Scientist: The target is a tetratricopeptide repeat protein from Desulfovibrionaceae, possibly just one domain of it: MPEVQAIVRYNSEACRAEREGRLDQAMLSLAMALRLAREIDRPLLEAHSKKHMGRIYARAGRPEEAELCFRMALRLRPSGFAGL

The starting binder is a nanobody, numbered sequentially along its chain: QVQLVESGGGLVQAGDSLRLSCAASGLDIEFVFMGWFRQAPGREREFVASISLTGRTDYGTDSVKGRFAISRDNAKNTMYLQMNSLKPEDTAVYYCAARFDLGPSGRLAYWGQGTQVTVSS

This is the structural model for those sequences.
Amino acid sequence: MPEVQAIVRYNSEACRAEREGRLDQAMLSLAMALRLAREIDRPLLEAHSKKHMGRIYARAGRPEEAELCFRMALRLRPSGFAGL
Amino acid sequence: QVQLVESGGGLVQAGDSLRLSCAASGLDIEFVFMGWFRQAPGREREFVASISLTGRTDYGTDSVKGRFAISRDNAKNTMYLQMNSLKPEDTAVYYCAARFDLGPSGRLAYWGQGTQVTVSS
């Protein structure tokens, strides 16, 4: 699926930007991955992006924002598959 | 591509209410810090209100606080400014803005094109 391939590319771009210390660019790439994952109804891919955004907020010294991102990611896990 | 589009401005009389909207595309507002700014002719742009992704709000002056209320609807990807008891001094172009609140690491901000609010006596 070309949409899943695009999500993988956005995630790779985010990791590269993060390694280079460009947290703004990393967040934008993750926002693109997140929106595309939502558009194609892939909640586990959407949750992955939200968790990564949370880690970047934590790295930037924004623990409340990080916690919100982590909480939003947990809401996307199917309730019947808790712990998978 | 991130876009912010303001709407809801117009010409009203003193004492009226208006609700401004800032519709975002290309970016989910639930993950950003957002705000309203305004600029009257011949004056510097001034801060009006902000809302964090955790829902914390702030207002620029005591005159604005209590009359204006910032809010957002993440499902519609839209931020609002409810403006009550409008006064002629509220006349300005109103801009919405968004950024990731990354402290010193964050330099990017996104701005809308503005919407005019005019309050006559």
């Amino acid at each position: 699926m070309p949409e899943v391939q695009a999500i993988v590319r956005y995630n790779s771009e985010a990791c590269r930007a993060e390694r280079e210390g460009r947290l703004d660019q990393a967040m934008l790439s993750l926002a693109m991955a997140l929106r595309l994952a939502r558009e194609i109804d892939r909640p586990l891919l959407e949750a992955h992006s939200k968790k990564h955004m949370g880690r970047i907020y934590a790295r930037a010294g924004r623990p409340e924002e990080a916690e919100l991102c982590f909480r939003m990611a947990l809401r996307l896990r199917p309730s019947g598959f808790a712990g998978l | 591509q991130v876009q912010l589009v303001e709407s809801g401005g117009g010409l009203v009389q003193a004492g009226d209410s208006l609700r401004l909207s800032c519709a975002a595309s290309g970016l989910d507002i639930e993950f950003v810090f957002m705000g309203w700014f305004r600029q009257a002719p011949g004056r510097e742009r001034e801060f009006v209100a902000s809302i964090s992704l955790t829902g914390r709000t702030d207002y620029g002056t005591d005159s604005v606080k209590g009359r204006f209320a910032i809010s957002r609807d993440n499902a519609k990807n839209t931020m609002y400014l409810q403006m009550n008891s409008l006064k002629p001094e509220d006349t300005a172009v109103y801009y919405c803005a968004a950024r990731f609140d990354l402290g010193p690491s964050g330099r990017l901000a996104y701005w809308g094109q503005g919407t005019q609010v005019t309050v006559s006596s």

How does it sit?

Colleague: Against a largely helical surface. In CDR1, Phe31 nestles among the target's Leu34, Lys50, Met53, Cys69 and Met72, while Asp28 and Glu30 form salt bridges to the target's Arg38. CDR2 lies by the target's Glu64 and Glu65, and CDR3 reaches from the target's Leu23 and Asp24 to its loop residue Arg62. Every structure and binding outcome here is computed, not measured. The best design so far serves as the template for each change.

Scientist: Binder Ser52 in CDR2 has no steady contact, and Gly103 in CDR3 grazes the target's Arg62. What's the likely effect of Ser52→Asp with Gly103→Ser?

Colleague: Likely a large loss in binding, so the template stays. The model finds no reliable pose. An added acid near the target's glutamates could be unfavorable, but this design cannot separate the two changes.

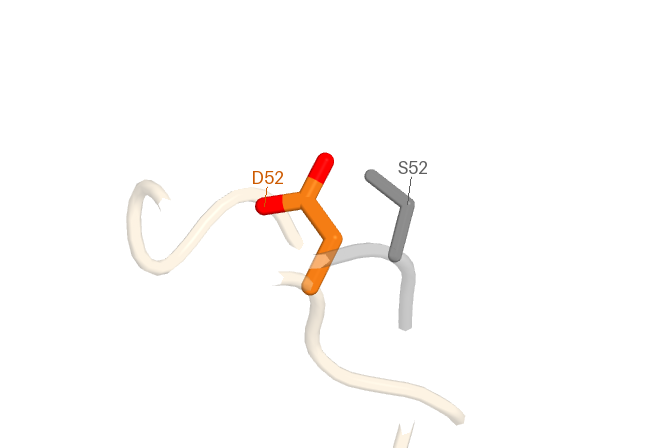
Ser52→Asp, with no target residue near enough to draw; close-ups show old side chains gray, new ones orange and target residues blue. Only one of the repeated predictions is pictured each time, with dashes for its possible hydrogen bonds; the description keeps to bonds found in a majority of the models.

Scientist: In CDR3, Gly106 brushes the target's Asp24, and Arg107 makes a backbone hydrogen bond with it. What consequence do Gly106→Ser and Arg107→Gly have together?

Colleague: Predicted binding becomes stronger, and both enter the template. Each new residue only skims the target's Asp24, and binder Asp101 and Leu108 lose backbone hydrogen bonds too. The contacts don't explain the gain; perhaps the loop adopts an easier shape.

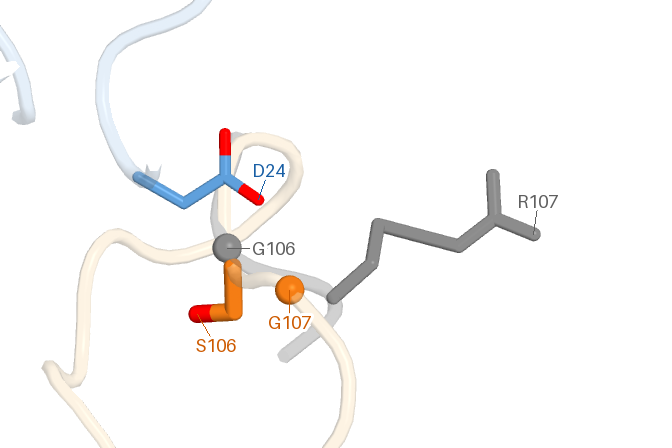
Arg107→Gly and Gly106→Ser beside the target's Asp24.

Scientist: Binder Asp101 forms a salt bridge with the target's Arg62, though close to its like-charged Glu65, and binder Ser105 rests on the target's Leu23. Would Asp101→Tyr with Ser105→Thr compromise the hold?

Colleague: Yes, severely, in the prediction, so neither is kept. Tyr101 lies against the target's Arg62 but cannot pair with its charge, and Thr105 has no steady contact. Either loss could contribute.

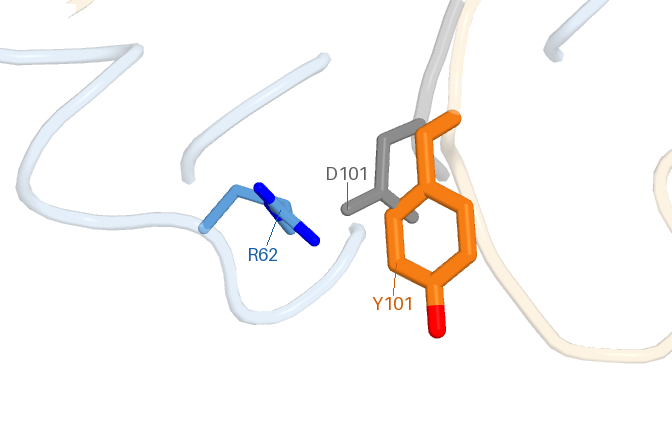
Asp101→Tyr beside the target's Arg62.

Scientist: Gly26 in CDR1 lightly touches the target's Met32 and Arg35. Is Gly26→Ser something I'd regret ordering?

Colleague: Not really; predicted binding is about the same, and the template keeps glycine. The serine settles against the target's Met32, apparently too small an addition to matter.

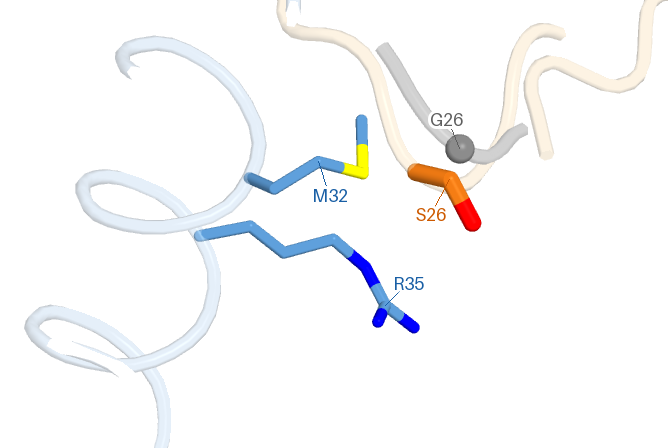
Gly26→Ser near the target's Met32 and Arg35.

Scientist: Binder Phe31 packs against the target's Leu34, Lys50, Met53 and Cys69, with a backbone hydrogen bond to its Tyr57. Following Phe31→Gln, how does the binder compare with the template?

Colleague: It is predicted to bind far worse, so phenylalanine stays. Glutamine keeps the hydrogen bond and touches the target's Leu34 and Met53, but loses its Lys50 and Cys69. A polar amide probably fills this greasy pocket poorly compared with an aromatic ring.

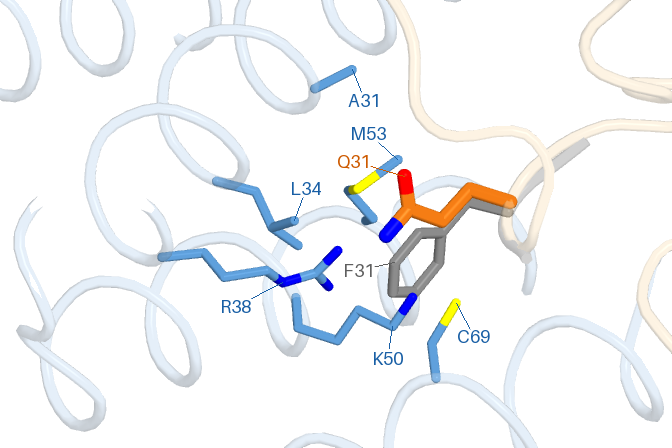
Phe31→Gln among the target's Ala31, Leu34, Arg38, Lys50, Met53 and Cys69.

Scientist: Val32 in CDR1 just reaches the target's Tyr57. What's the likely effect of Val32→Leu?

Colleague: Likely a gain in binding, and it joins the template. Leu32 has no steady target contact here, but binder Leu27 now packs against the target's Leu28, and binder Asp101 against its Arg62. The benefit may be indirect, through how the loops sit.

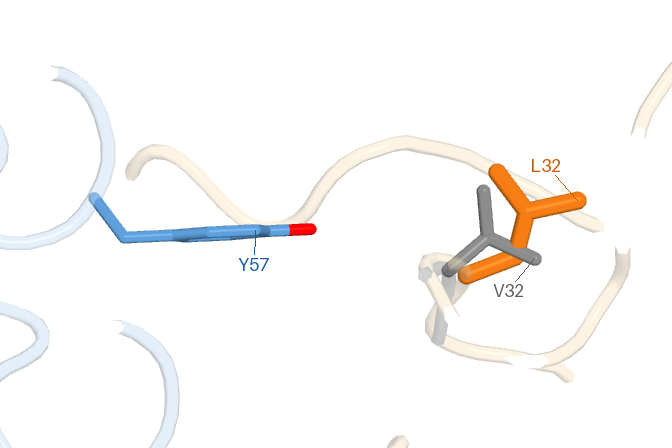
Val32→Leu near the target's Tyr57.

Scientist: Binder Asp101 now both leans on the target's Arg62 and pairs with its charge, still near its Glu65. What consequence does Asp101→Asn have?

Colleague: Predicted binding becomes much weaker, so aspartate stays. Asparagine hydrogen-bonds to the target's Arg62, and binder Gly107 and Leu108 gain backbone hydrogen bonds to its Asp24, but the salt bridge is gone. With the shape nearly unchanged, charge looks decisive, which also fits the tyrosine design.

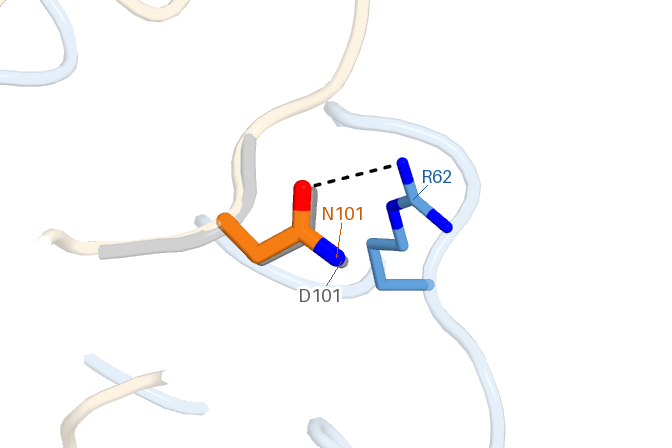
Asp101→Asn beside the target's Arg62.

Scientist: Leu102 in CDR3 sits among the target's Leu23, Asp24, Met27, Tyr57 and Ala60. Would Leu102→Met compromise the hold?

Colleague: Yes, the predicted hold is far weaker, and leucine is retained. Methionine reaches the target's Ile56 but leaves its Asp24 and Ala60, and binder Asp101 and Ser105 lose packing. Branched leucine probably fits this hollow better than a long, flexible chain, although both are hydrophobic.

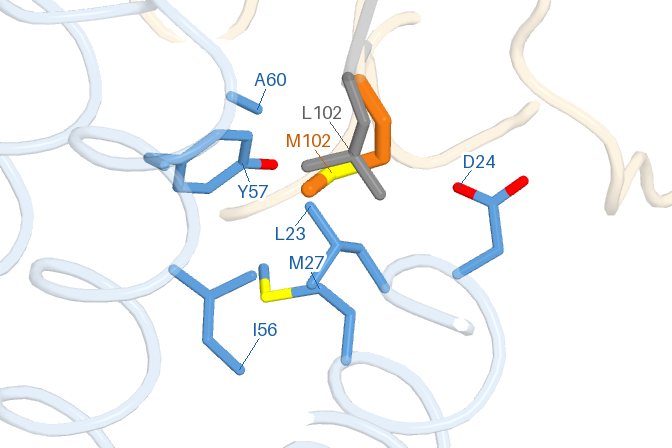
Leu102→Met among the target's Leu23, Asp24, Met27, Ile56, Tyr57 and Ala60.

Scientist: Binder Gly103 has only glancing contact with the target's Arg62. Would I regret ordering Gly103→Asn?

Colleague: Probably; predicted binding gets much worse, so it is dropped. Asparagine finds no steady partner, while binder Leu102 loses the target's Ala60 and binder Ser105 loses its Leu23. This side chain may nudge its neighbors out of place.

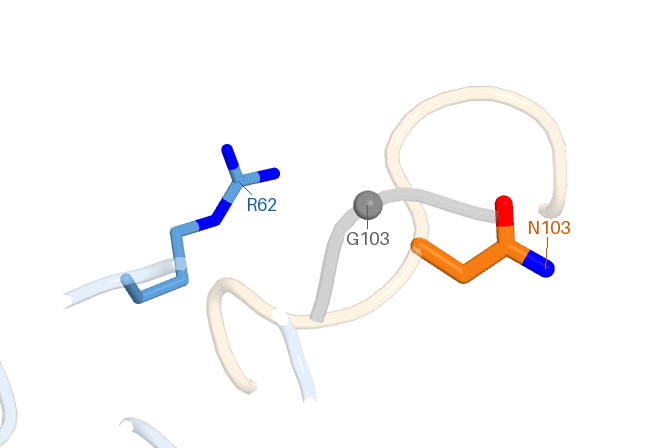
Gly103→Asn near the target's Arg62.

Scientist: Binder Leu27 lies on the target's Leu28 and Met32, and Thr54 in CDR2 on its Glu64 and Glu65. Following Leu27→Tyr with Thr54→Ser, how does the design compare?

Colleague: It is predicted to bind far worse, and the template stands. No dependable pose emerges. Tyrosine might crowd the helix, or serine might miss threonine's methyl group; neither is tested alone.

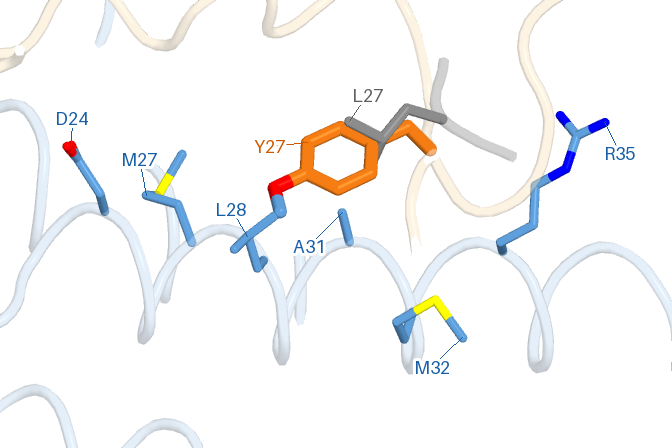
Leu27→Tyr near the target's Asp24, Met27, Leu28, Ala31, Met32 and Arg35.

Scientist: Phe100 in CDR3 presses on the target's Met27 and Leu28. What's the likely effect of Phe100→Ser?

Colleague: Likely a gain in binding, making this the template. Serine touches the target's Asp24 and Met27 and makes a backbone hydrogen bond with its Tyr57. Some packing is lost elsewhere, but binder Val2, in the framework, meets the target's Met32, and binder Asp28 gains packing on its Leu34 and a main-chain hydrogen bond with its Ala31. Removing the ring plausibly lets the nanobody settle closer.

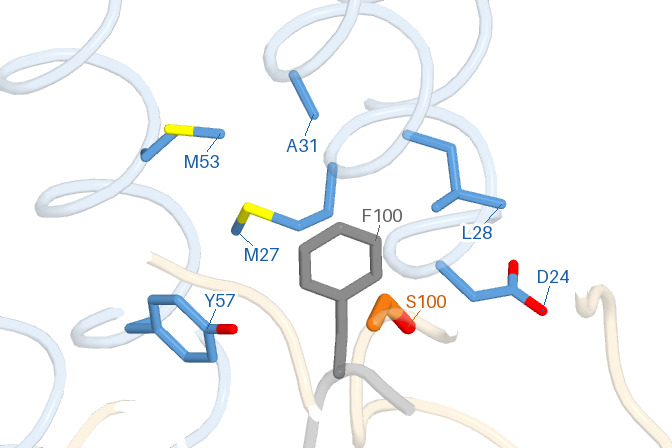
Phe100→Ser amid the target's Asp24, Met27, Leu28, Ala31, Met53 and Tyr57.

Scientist: Besides those contacts, binder Asp28 packs against the target's Arg35 and forms salt bridges with its Arg35 and Arg38. What consequence does Asp28→Glu have?

Colleague: Predicted binding becomes weaker, so aspartate remains. Glutamate keeps all those interactions and adds packing on the target's Arg38, so the contacts don't account for the loss. The longer chain may cost more to hold in place.

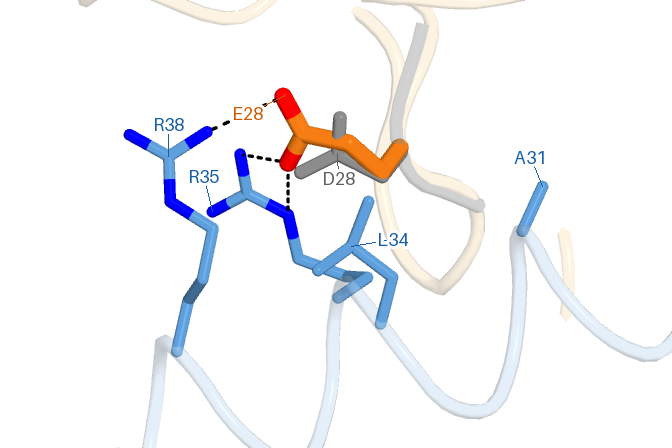
Asp28→Glu beside the target's Ala31, Leu34, Arg35 and Arg38.

Scientist: Binder Leu32 now rests on the target's Leu28 and Ala31, while binder Ser100 contacts its Asp24, Met27 and Tyr57. Would Leu32→Ile with Ser100→Arg compromise the hold?

Colleague: Yes, the predicted loss is large, and neither carries forward. The model cannot place the binder confidently. Arginine restores bulk where shrinking helped, but isoleucine, which like the original valine branches next to the backbone, could also be responsible.

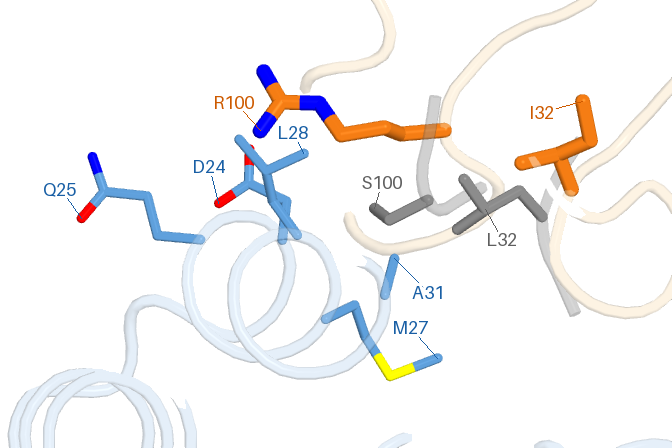
Ser100→Arg and Leu32→Ile near the target's Asp24, Gln25, Met27, Leu28 and Ala31.

Scientist: Leu53 in CDR2 packs against the target's Tyr57, Glu65 and Leu68, and binder Leu102 against its Leu23 and Tyr57. Is Leu53→Asp with Leu102→Pro something I'd regret ordering?

Colleague: Probably; predicted binding falls sharply, leaving the template as it is. There is no trustworthy pose. Aspartate would put an acid beside the target's Glu65, and proline would constrain CDR3 while removing a well-fitted leucine. Either might be enough.

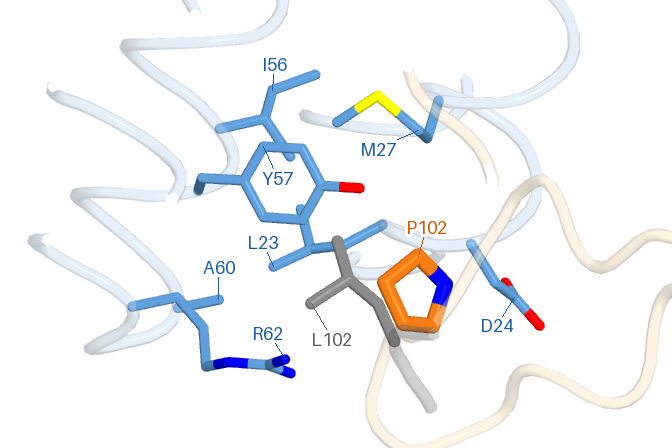
Leu102→Pro, laid onto the template's pose, among the target's Leu23, Asp24, Met27, Ile56, Tyr57, Ala60 and Arg62.

Scientist: In this template, binder Gly103 has no steady target contact. Following Gly103→Ser alone, how does the binder compare?

Colleague: It is predicted to bind comparably, so glycine stays. Serine hydrogen-bonds to the target's Asp24, and binder Asp101 gains contacts with its Tyr57, without clear benefit. Glycine is apparently not essential here. That casts suspicion on Ser52→Asp in the earlier pairing, though the template has since changed.

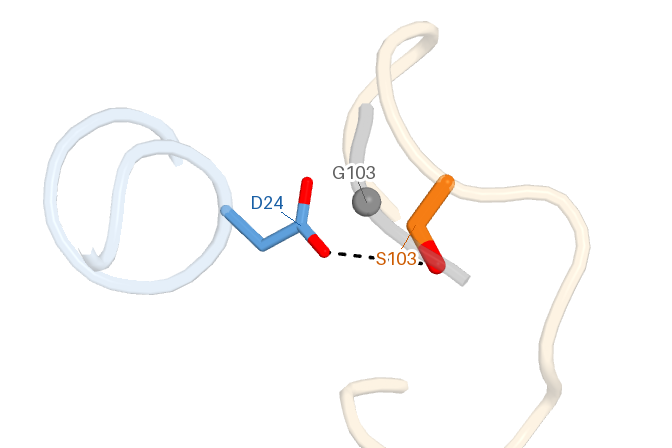
Gly103→Ser beside the target's Asp24.

Scientist: Binder Gly26 still skims the target's Met32 and Arg35. What's the likely effect of Gly26→Glu?

Colleague: Likely no real change in binding, and it isn't adopted. Glutamate stays just as loosely in touch and forms no salt bridge with the target's Arg35. As with serine, this position seems too peripheral to matter much.

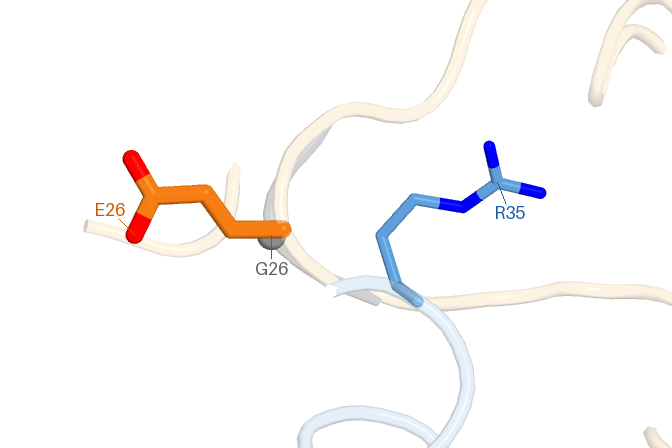
Gly26→Glu near the target's Arg35.

Scientist: Which design comes out best overall?

Colleague: The one carrying Val32→Leu, Phe100→Ser, Gly106→Ser and Arg107→Gly. It is predicted to bind far better than the start, with a confidently modelled interface. Its sequence is: QVQLVESGGGLVQAGDSLRLSCAASGLDIEFLFMGWFRQAPGREREFVASISLTGRTDYGTDSVKGRFAISRDNAKNTMYLQMNSLKPEDTAVYYCAARSDLGPSSGLAYWGQGTQVTVSS

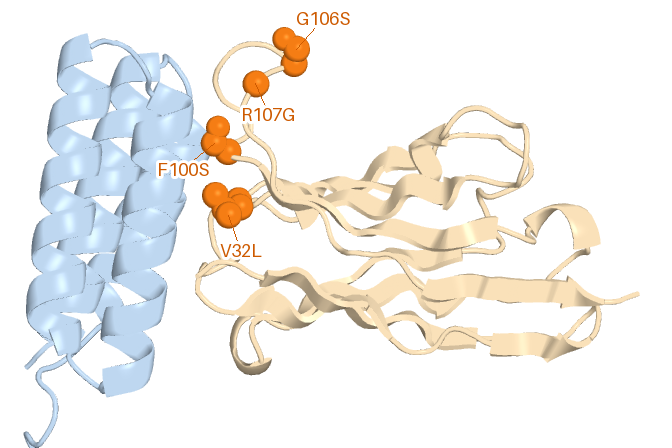
The whole final complex, target pale blue and binder pale orange, with side chains that differ from the start as orange spheres.

Scientist: So what does this target want from a binder?

Colleague: The predictions favor hydrophobic anchors of the right shape: binder Phe31 in the pocket around the target's Leu34, Met53 and Cys69, and binder Leu102 against its Leu23 and Tyr57. They favor short acids facing arginines, with binder Asp101 at the target's Arg62 and binder Asp28 at its Arg35 and Arg38. They also prefer a small serine at binder position 100, leucine at 32, and Ser106 with Gly107 as a pair.

Binder Glu30, Leu53, Thr54 and Arg56 contribute contacts too, though none is tested alone, while position 26 tolerates serine or glutamate. The predictions argue against making binder Phe31 polar, neutralizing Asp101, lengthening Asp28, or placing methionine at 102 or asparagine at 103. An extra contact is not enough by itself; fit and well-placed charge appear to matter more.